User: My target is a ComEA family DNA-binding protein from Leptolyngbya sp. FACHB-261: MLNDPYHRLQSLSEVEVAVRLGLVVDVNRASVDDWLRLPGISIRQARSLVSLTRAGVQFYCLEDVAGAIGAPVEQLQTLAPALRFCFYDPDGAELPVRLDPNLASSEELANLPGVDSNLAQAITHNRGQHGPYRDLADLQQRLHLPPKLTATLLHHIQF

My starting nanobody, numbered sequentially along the chain, is: QVQLVESGGGLVQPGGSLRLSCAASGITFSRAPVGWYRQAPGKQRELVARSYSNGVTLYADSVKGRFTISRDNDKSTVYLQMNSLKPEDTAVYYCNIRQFRSRYYVYSSSWGQGTQVTVSS

Folding the sequences together gives this model.
């Protein structure tokens, strides 16, 4: 993995380390090369996924990706930390749809870049215990979010 | 309140056909992506099909050519026509709709209670 941008990831721990170093695959904008950085994705599967998104498909969850390539969802679970399900409004062109952390489910929050299922659950739990979030700064303080993650989320959430 | 009611499940022999329906209320149906998922005992839920408002469809590889999703916006209903059914199609089938809330640019998901499809001799 060191200094090789085309290194294919081989395990769950490699995927987790790569995510901590900034590897994120936006499933709805990914190129074939982006998909091929992930373990267990063949070139045929990568081409299929890209062909679908070019035809206007948007994947909403891991189940959609698994179904599209004929793989069991269980085989793709190790990839989930590296995957993001950003949605692009066809009429709004290039901007992804933003999530409201006061309304979104933990499943929906886990689609945000840098937000895994543990953090998504912490966001919903905190909102239930301490009330709705006022703004991104409030969310950052209450969840102790790293500044880099907070900056990334600025483009993916609204209140 | 969004409500989704699935119907049309049942017992059928291999090679048979069923048509599932999902009636939606409490939502602006015509622009919403709607879909079908299924879950067999002891397995994770999996995609079956999804219909997008622009006419595009997504099918799981395992059902391509056998299943057809369609929608009737006037009746706020999504259908799944299932032909050439196999024992491995046995599952509870769930309707899913994603509601776009344009004021906040937020998607939310709603699920039906499920309808059982059983394919056996």
């Amino acid at each position: 993995m060191l200094n090789d941008p085309y290194h294919r990831l081989q395990s769950l721990s490699e995927v987790e380390v790569a995510v901590r170093l900034g590897l994120v695959v936006d499933v709805n904008r990914a190129s074939v090369d982006d998909w091929l950085r992930l373990p267990g994705i063949s070139i045929r599967q990568a081409r299929s996924l890209v062909s679908l998104t070019r035809a206007g498909v948007q994947f909403y969850c891991l189940e959609d990706v698994a179904g599209a390539i004929g793989a069991p969802v269980e085989q793709l679970q190790t990839l989930a930390p590296a995957l993001r399900f950003c949605f692009y409004d066809p009429d709004g062109a290039e901007l992804p749809v933003r999530l409201d952390p006061n309304l979104a489910s933990s499943e929906e929050l886990a689609n945000l870049p840098g937000v895994d299922s543990n953090l998504a659950q912490a966001i919903t739990h905190n909102r239930g215990q301490h009330g709705p979030y006022r703004d991104l700064a409030d969310l950052q303080q209450r969840l102790h979010l790293p500044p880099k993650l907070t900056a990334t989320l600025l483009h993916h959430i609204q209140f | 309140q969004v409500q989704l009611v699935e119907s049309g499940g049942g017992l059928v022999q291999p090679g048979g056909s069923l048509r599932l329906s999902c009636a939606a209320s409490g939502i602006t149906f015509s622009r919403a992506p709607v879909g079908w998922y299924r879950q067999a005992p002891g397995k994770q839920r999996e995609l079956v099909a999804r219909s997008y408002s622009n006419g595009v469809t997504l099918y799981a590889d395992s059902v391509k050519g056998r299943f057809t999703i369609s929608r009737d916006n006037d009746k706020s209903t999504v259908y799944l026509q299932m032909n050439s059914l196999k024992p491995e199609d046995t599952a509870v089938y769930y309707c899913n709709i994603r509601q776009f809330r344009s004021r906040y640019y937020v998607y939310s998901s709603s699920w039906g209670q499920g309808t059982q499809v059983t394919v056996s001799s």

How does it sit?

Model: Structures and binding effects here are all computed from a prediction model's assessment of the interface, not measured. The binder's P33, R50, Y52 and R98 gather around target Y60. Its framework residues Y37, R45 and L47 meet the target helix bearing E63, D64 and G67, while its CDR3 reaches target F87 and V97. Each step is compared with the parent, the best design so far.

User: What about Y105S, S108Y and S109K in CDR3? Y105 grazes target V97, and neither serine has a steady contact.

Model: The variant ranks worse, with no reliable pose. Such sparse original contacts don't explain why.

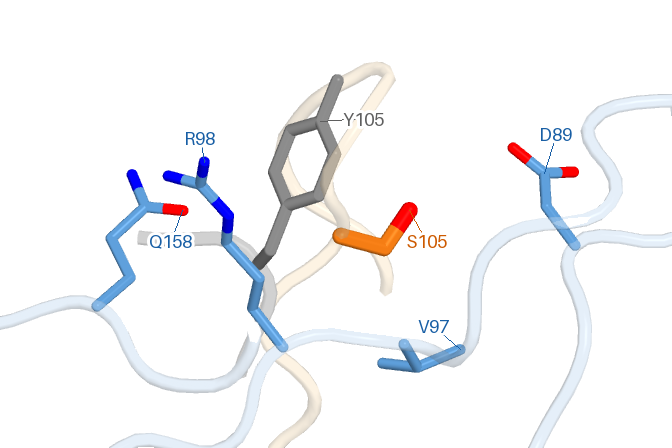
Y105S near target V97 and R98, with the old side chain gray, the new one orange and target residues blue. Throughout, dashed lines are the polar contacts of just the one model drawn; the description keeps to bonds found in a majority of the models.

User: And Y52R, Y107F and S109A? Y52, in CDR2, lies against target V57, Q58 and Y60 and hydrogen-bonds to Q58's backbone. Binder Y107 touches target F87 and V97; binder S109 is free.

Model: Predicted affinity falls, and the pose is uncertain. Losing the well-connected Y52 ring is a plausible cause, though it isn't isolated here.

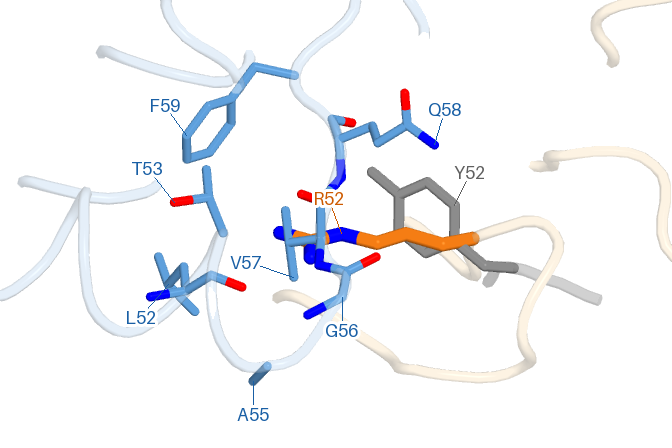
Y52R laid onto the parent's pose, beside target V57 and Q58.

User: How about V56N, R98V and Y104G? V56, in CDR2, touches target G56 and V57. In CDR3, R98 rests on target Y60, and Y104 brushes target D100 and L103.

Model: Predicted binding is stronger, so this becomes the parent. Binder N56 hydrogen-bonds to target A55's backbone, V98 keeps target Y60, and G104 skims target R98. Binder Y107 gains target L99, and binder S109 hydrogen-bonds to target E108. An amide may suit the exposed backbone, and valine the aromatic ring, but the mutations share the credit.

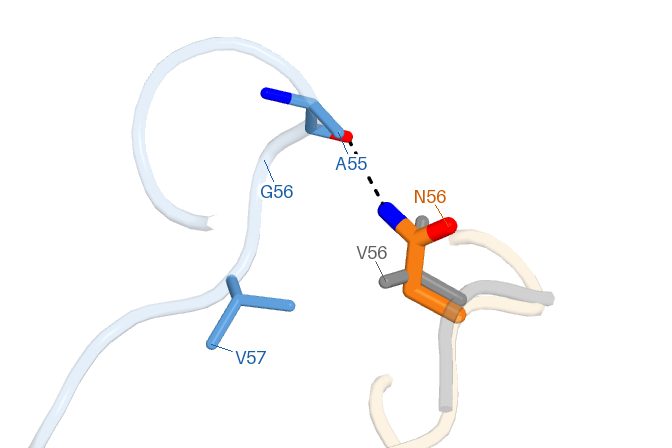
V56N beside target A55, G56 and V57.

User: What do P33S in CDR1 and R50L in CDR2 do? Both old residues touch target Y60, and R50 forms a salt bridge with target D64.

Model: The pair ranks far worse, and no dependable pose emerges. Leucine cannot pair with an acidic side chain, which may contribute.

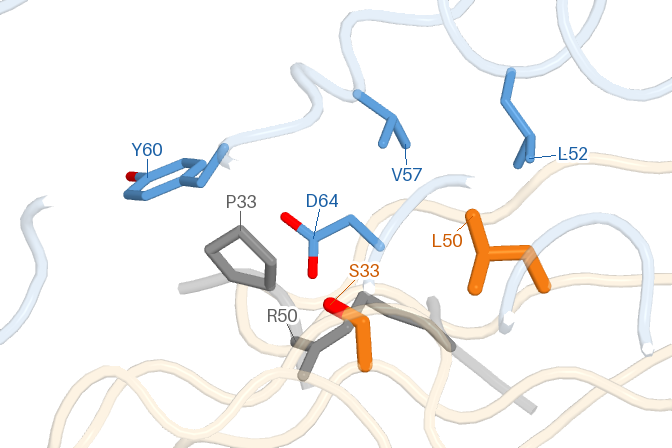
R50L and P33S near target Y60 and D64.

User: And Y52P alone, replacing the tyrosine against target V57, Q58 and Y60?

Model: Predicted affinity falls sharply. The pose shifts, the proline only grazes target G56 and Y60, and CDR3 loses contacts with target V97, R98 and D100. The tyrosine probably helps position the whole binder.

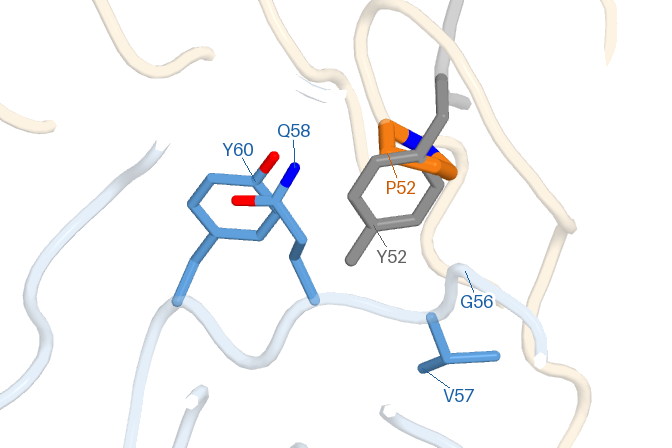
Y52P near target G56, V57, Q58 and Y60.

User: What about V34G in CDR1, where the valine makes no lasting target contact?

Model: It ranks better and is carried forward. Glycine makes no contact either, so the interface offers no direct explanation.

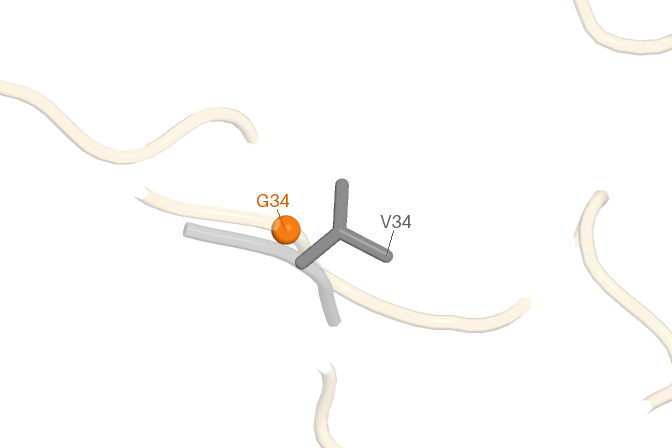
V34G, with no target residue close enough to draw.

User: Next are V98F and R101L in CDR3. V98 sits on target Y60, and R101 just reaches target L103.

Model: Predicted binding is weaker. Binder F98 keeps target Y60, while L101 has no steady partner. Binder V106 gains target F87, but binder F100 loses target V97 and binder Y107 loses target F87. The rigid ring may displace its neighbours, though either mutation could be responsible.

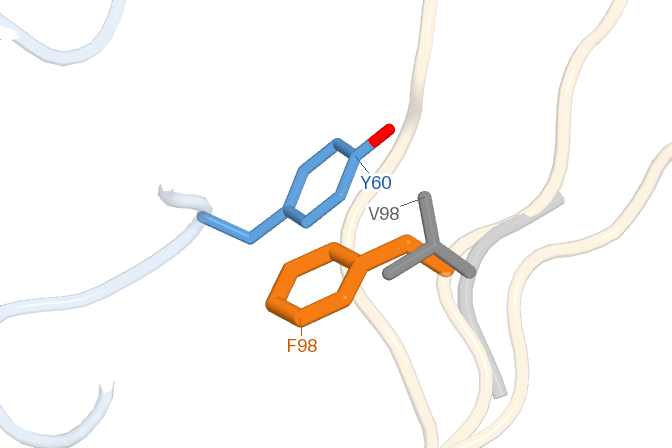
V98F at target Y60, with the old binder laid onto the new pose.

User: What happens with P33S and Y107G? P33 touches target Y60, and Y107 lies against target F87, L99 and E108.

Model: Predicted affinity rises, giving a new parent. Binder S33 retains target Y60, and G107 makes no steady contact. Binder V98 now reaches target F87, F100 gains target Y88, and N54 hydrogen-bonds to target G56's backbone. Removing a bulky ring may let CDR3 settle differently. Serine's success in this company also points to R50L in the earlier pair.

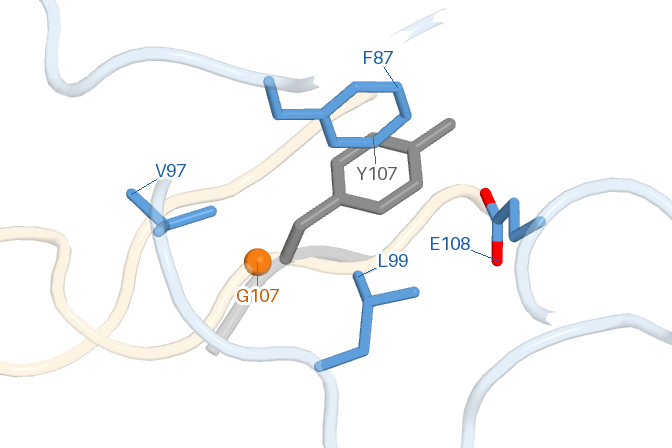
Y107G near target F87, V97, L99 and E108.

User: And Y52L? The tyrosine still meets target V57, Q58 and Y60.

Model: This ranks far worse and has no trustworthy pose. Hydrophobicity alone seems unable to replace a flat ring and a hydrogen bond.

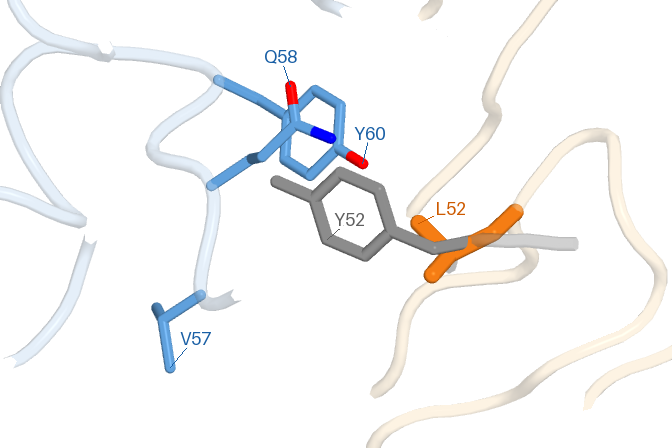
Y52L beside target V57, Q58 and Y60.

User: How about R31S, V98L and V106I? R31, in CDR1, forms salt bridges with target D89 and D91. V98 touches target Y60 and F87, while V106 skims target V97, R98 and D100.

Model: Predicted binding is much weaker. Binder I106 gains packing on target F87, V97 and L99 and a backbone hydrogen bond to target R98. However, binder S31 has no salt bridges, L98 misses target F87, and binder S33, Y52 and F100 all lose target Y60. Those losses likely outweigh the gains.

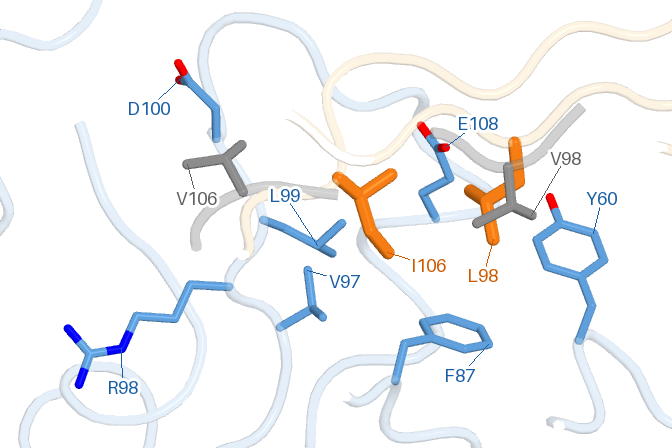
V106I and V98L near target Y60, F87, V97 and L99.

User: What about V98M alone, at that position between target Y60 and F87?

Model: Predicted affinity is about level, so the parent stays. Methionine keeps both rings, perhaps thanks to its flexibility, and binder V106 adds target L99.

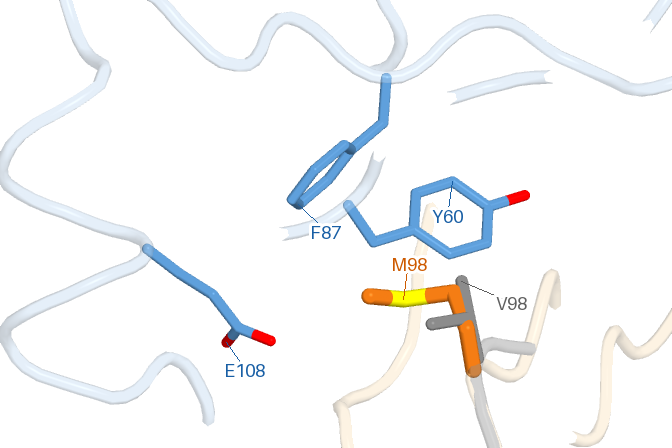
V98M with target Y60 and F87.

User: And R50K with L58I in CDR2? In this parent, R50 rests on target Y60, and L58 against target L52, F59 and A68.

Model: The variant ranks far worse. Binder K50 pairs with target D64 but leaves Y60, and binder I58 touches only target V57. The binder's Y37, N54 and V98 lose contacts too. Shape apparently matters beyond charge and hydrophobicity, at one or both positions.

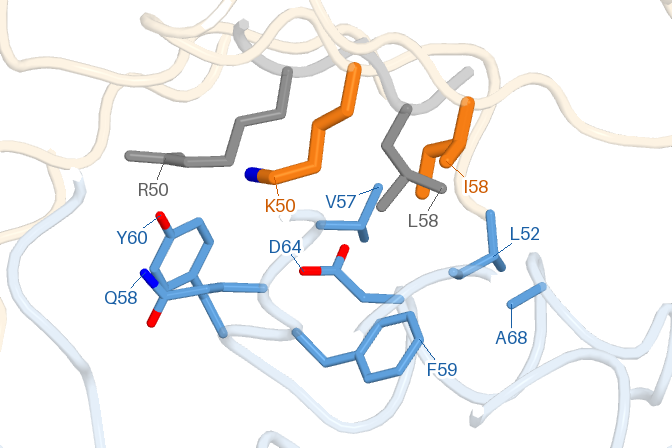
L58I and R50K near target L52, F59, Y60 and D64.

User: What of S33V with V98L? Both old residues touch target Y60, and V98 also meets target F87.

Model: Predicted affinity drops steeply. Both replacements keep target Y60, but binder L98 again misses F87, and contacts with target G56, D64 and Y88 are lost. Leucine may fit poorly here, although it is never tested alone.

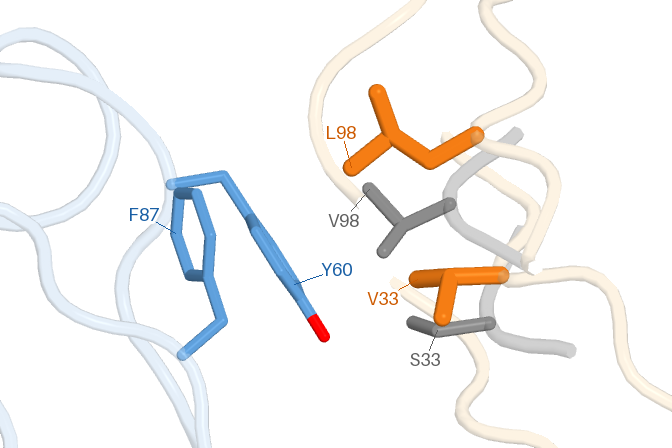
V98L and S33V beside target Y60 and F87.

User: And S33Q, changing only that serine on target Y60?

Model: It ranks about the same, and the parent remains. Glutamine hydrogen-bonds to target Y60, while binder Y52 loses that ring and binder N54 switches from target G56 to A55. The changes may cancel out.

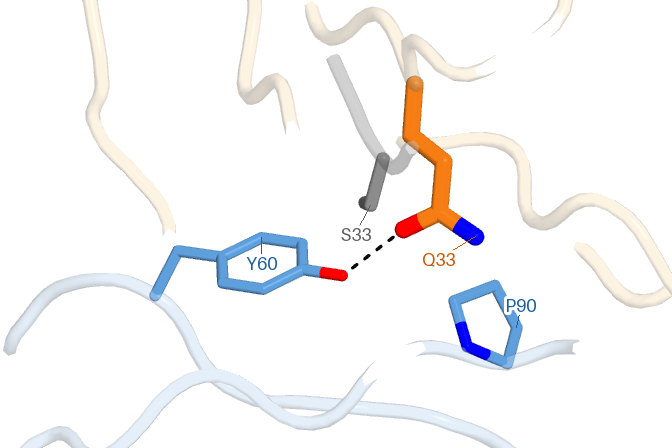
S33Q near target Y60 and P90.

User: How about R50F with Y52N? Both old residues touch target Y60, and Y52 also holds target V57 and Q58.

Model: Predicted binding is far weaker, with no convincing pose. This fits the other variants at these positions, without separating the two mutations.

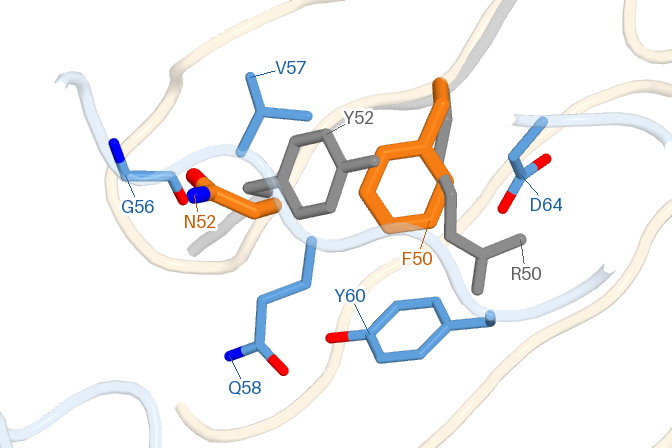
Y52N and R50F laid onto the parent's pose, near target Q58, Y60 and D64.

User: What about Y105F? Y105 makes a backbone-to-backbone hydrogen bond with target R98.

Model: Predicted affinity barely moves, so the parent is kept. Phenylalanine rests against target Q158 instead, suggesting that the hydroxyl is dispensable.

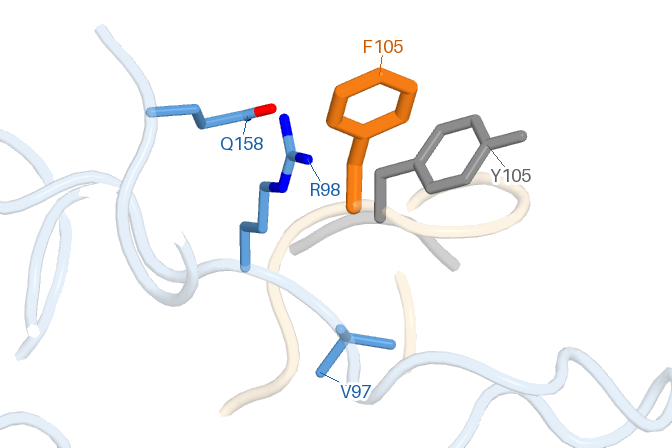
Y105F near target V97, R98 and Q158.

User: Which design comes out best?

Model: The one carrying P33S, V34G, V56N, R98V, Y104G and Y107G, which ranks far better than the start and has a confidently predicted interface: QVQLVESGGGLVQPGGSLRLSCAASGITFSRASGGWYRQAPGKQRELVARSYSNGNTLYADSVKGRFTISRDNDKSTVYLQMNSLKPEDTAVYYCNIVQFRSRGYVGSSSWGQGTQVTVSS

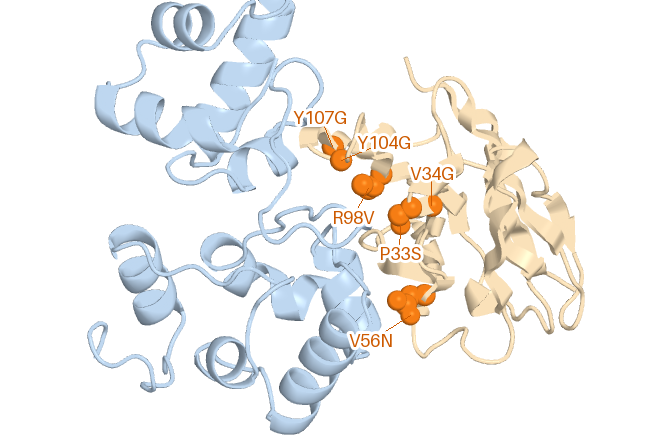
The final complex, with the target pale blue, the binder pale orange and the changed side chains as orange spheres.

User: So what does this target want?

Model: The predictions favor a binder that surrounds target Y60, using tyrosine at 52, arginine at 50, serine or glutamine at 33, and phenylalanine at 100. Binder position 98 does best with valine or methionine spanning target Y60 and F87.

Around that core, the favored design places L58 against the target's hydrophobic L52, F59 and A68, and asparagines 54 and 56 by the backbone of target G56 and A55. Its R31 pairs with target D89 and D91. Its framework R45 and Y37 engage target E63 and D64, though neither is tested by mutation.

Glycines at binder positions 34, 104 and 107 accompany the predicted gains, with only 34 tested alone. The predictions argue against replacing binder Y52 and, less directly, against changing R50, L58 or R31, or putting leucine or phenylalanine at 98. Extra CDR3 contacts appear not to repay a loosened hold on target Y60.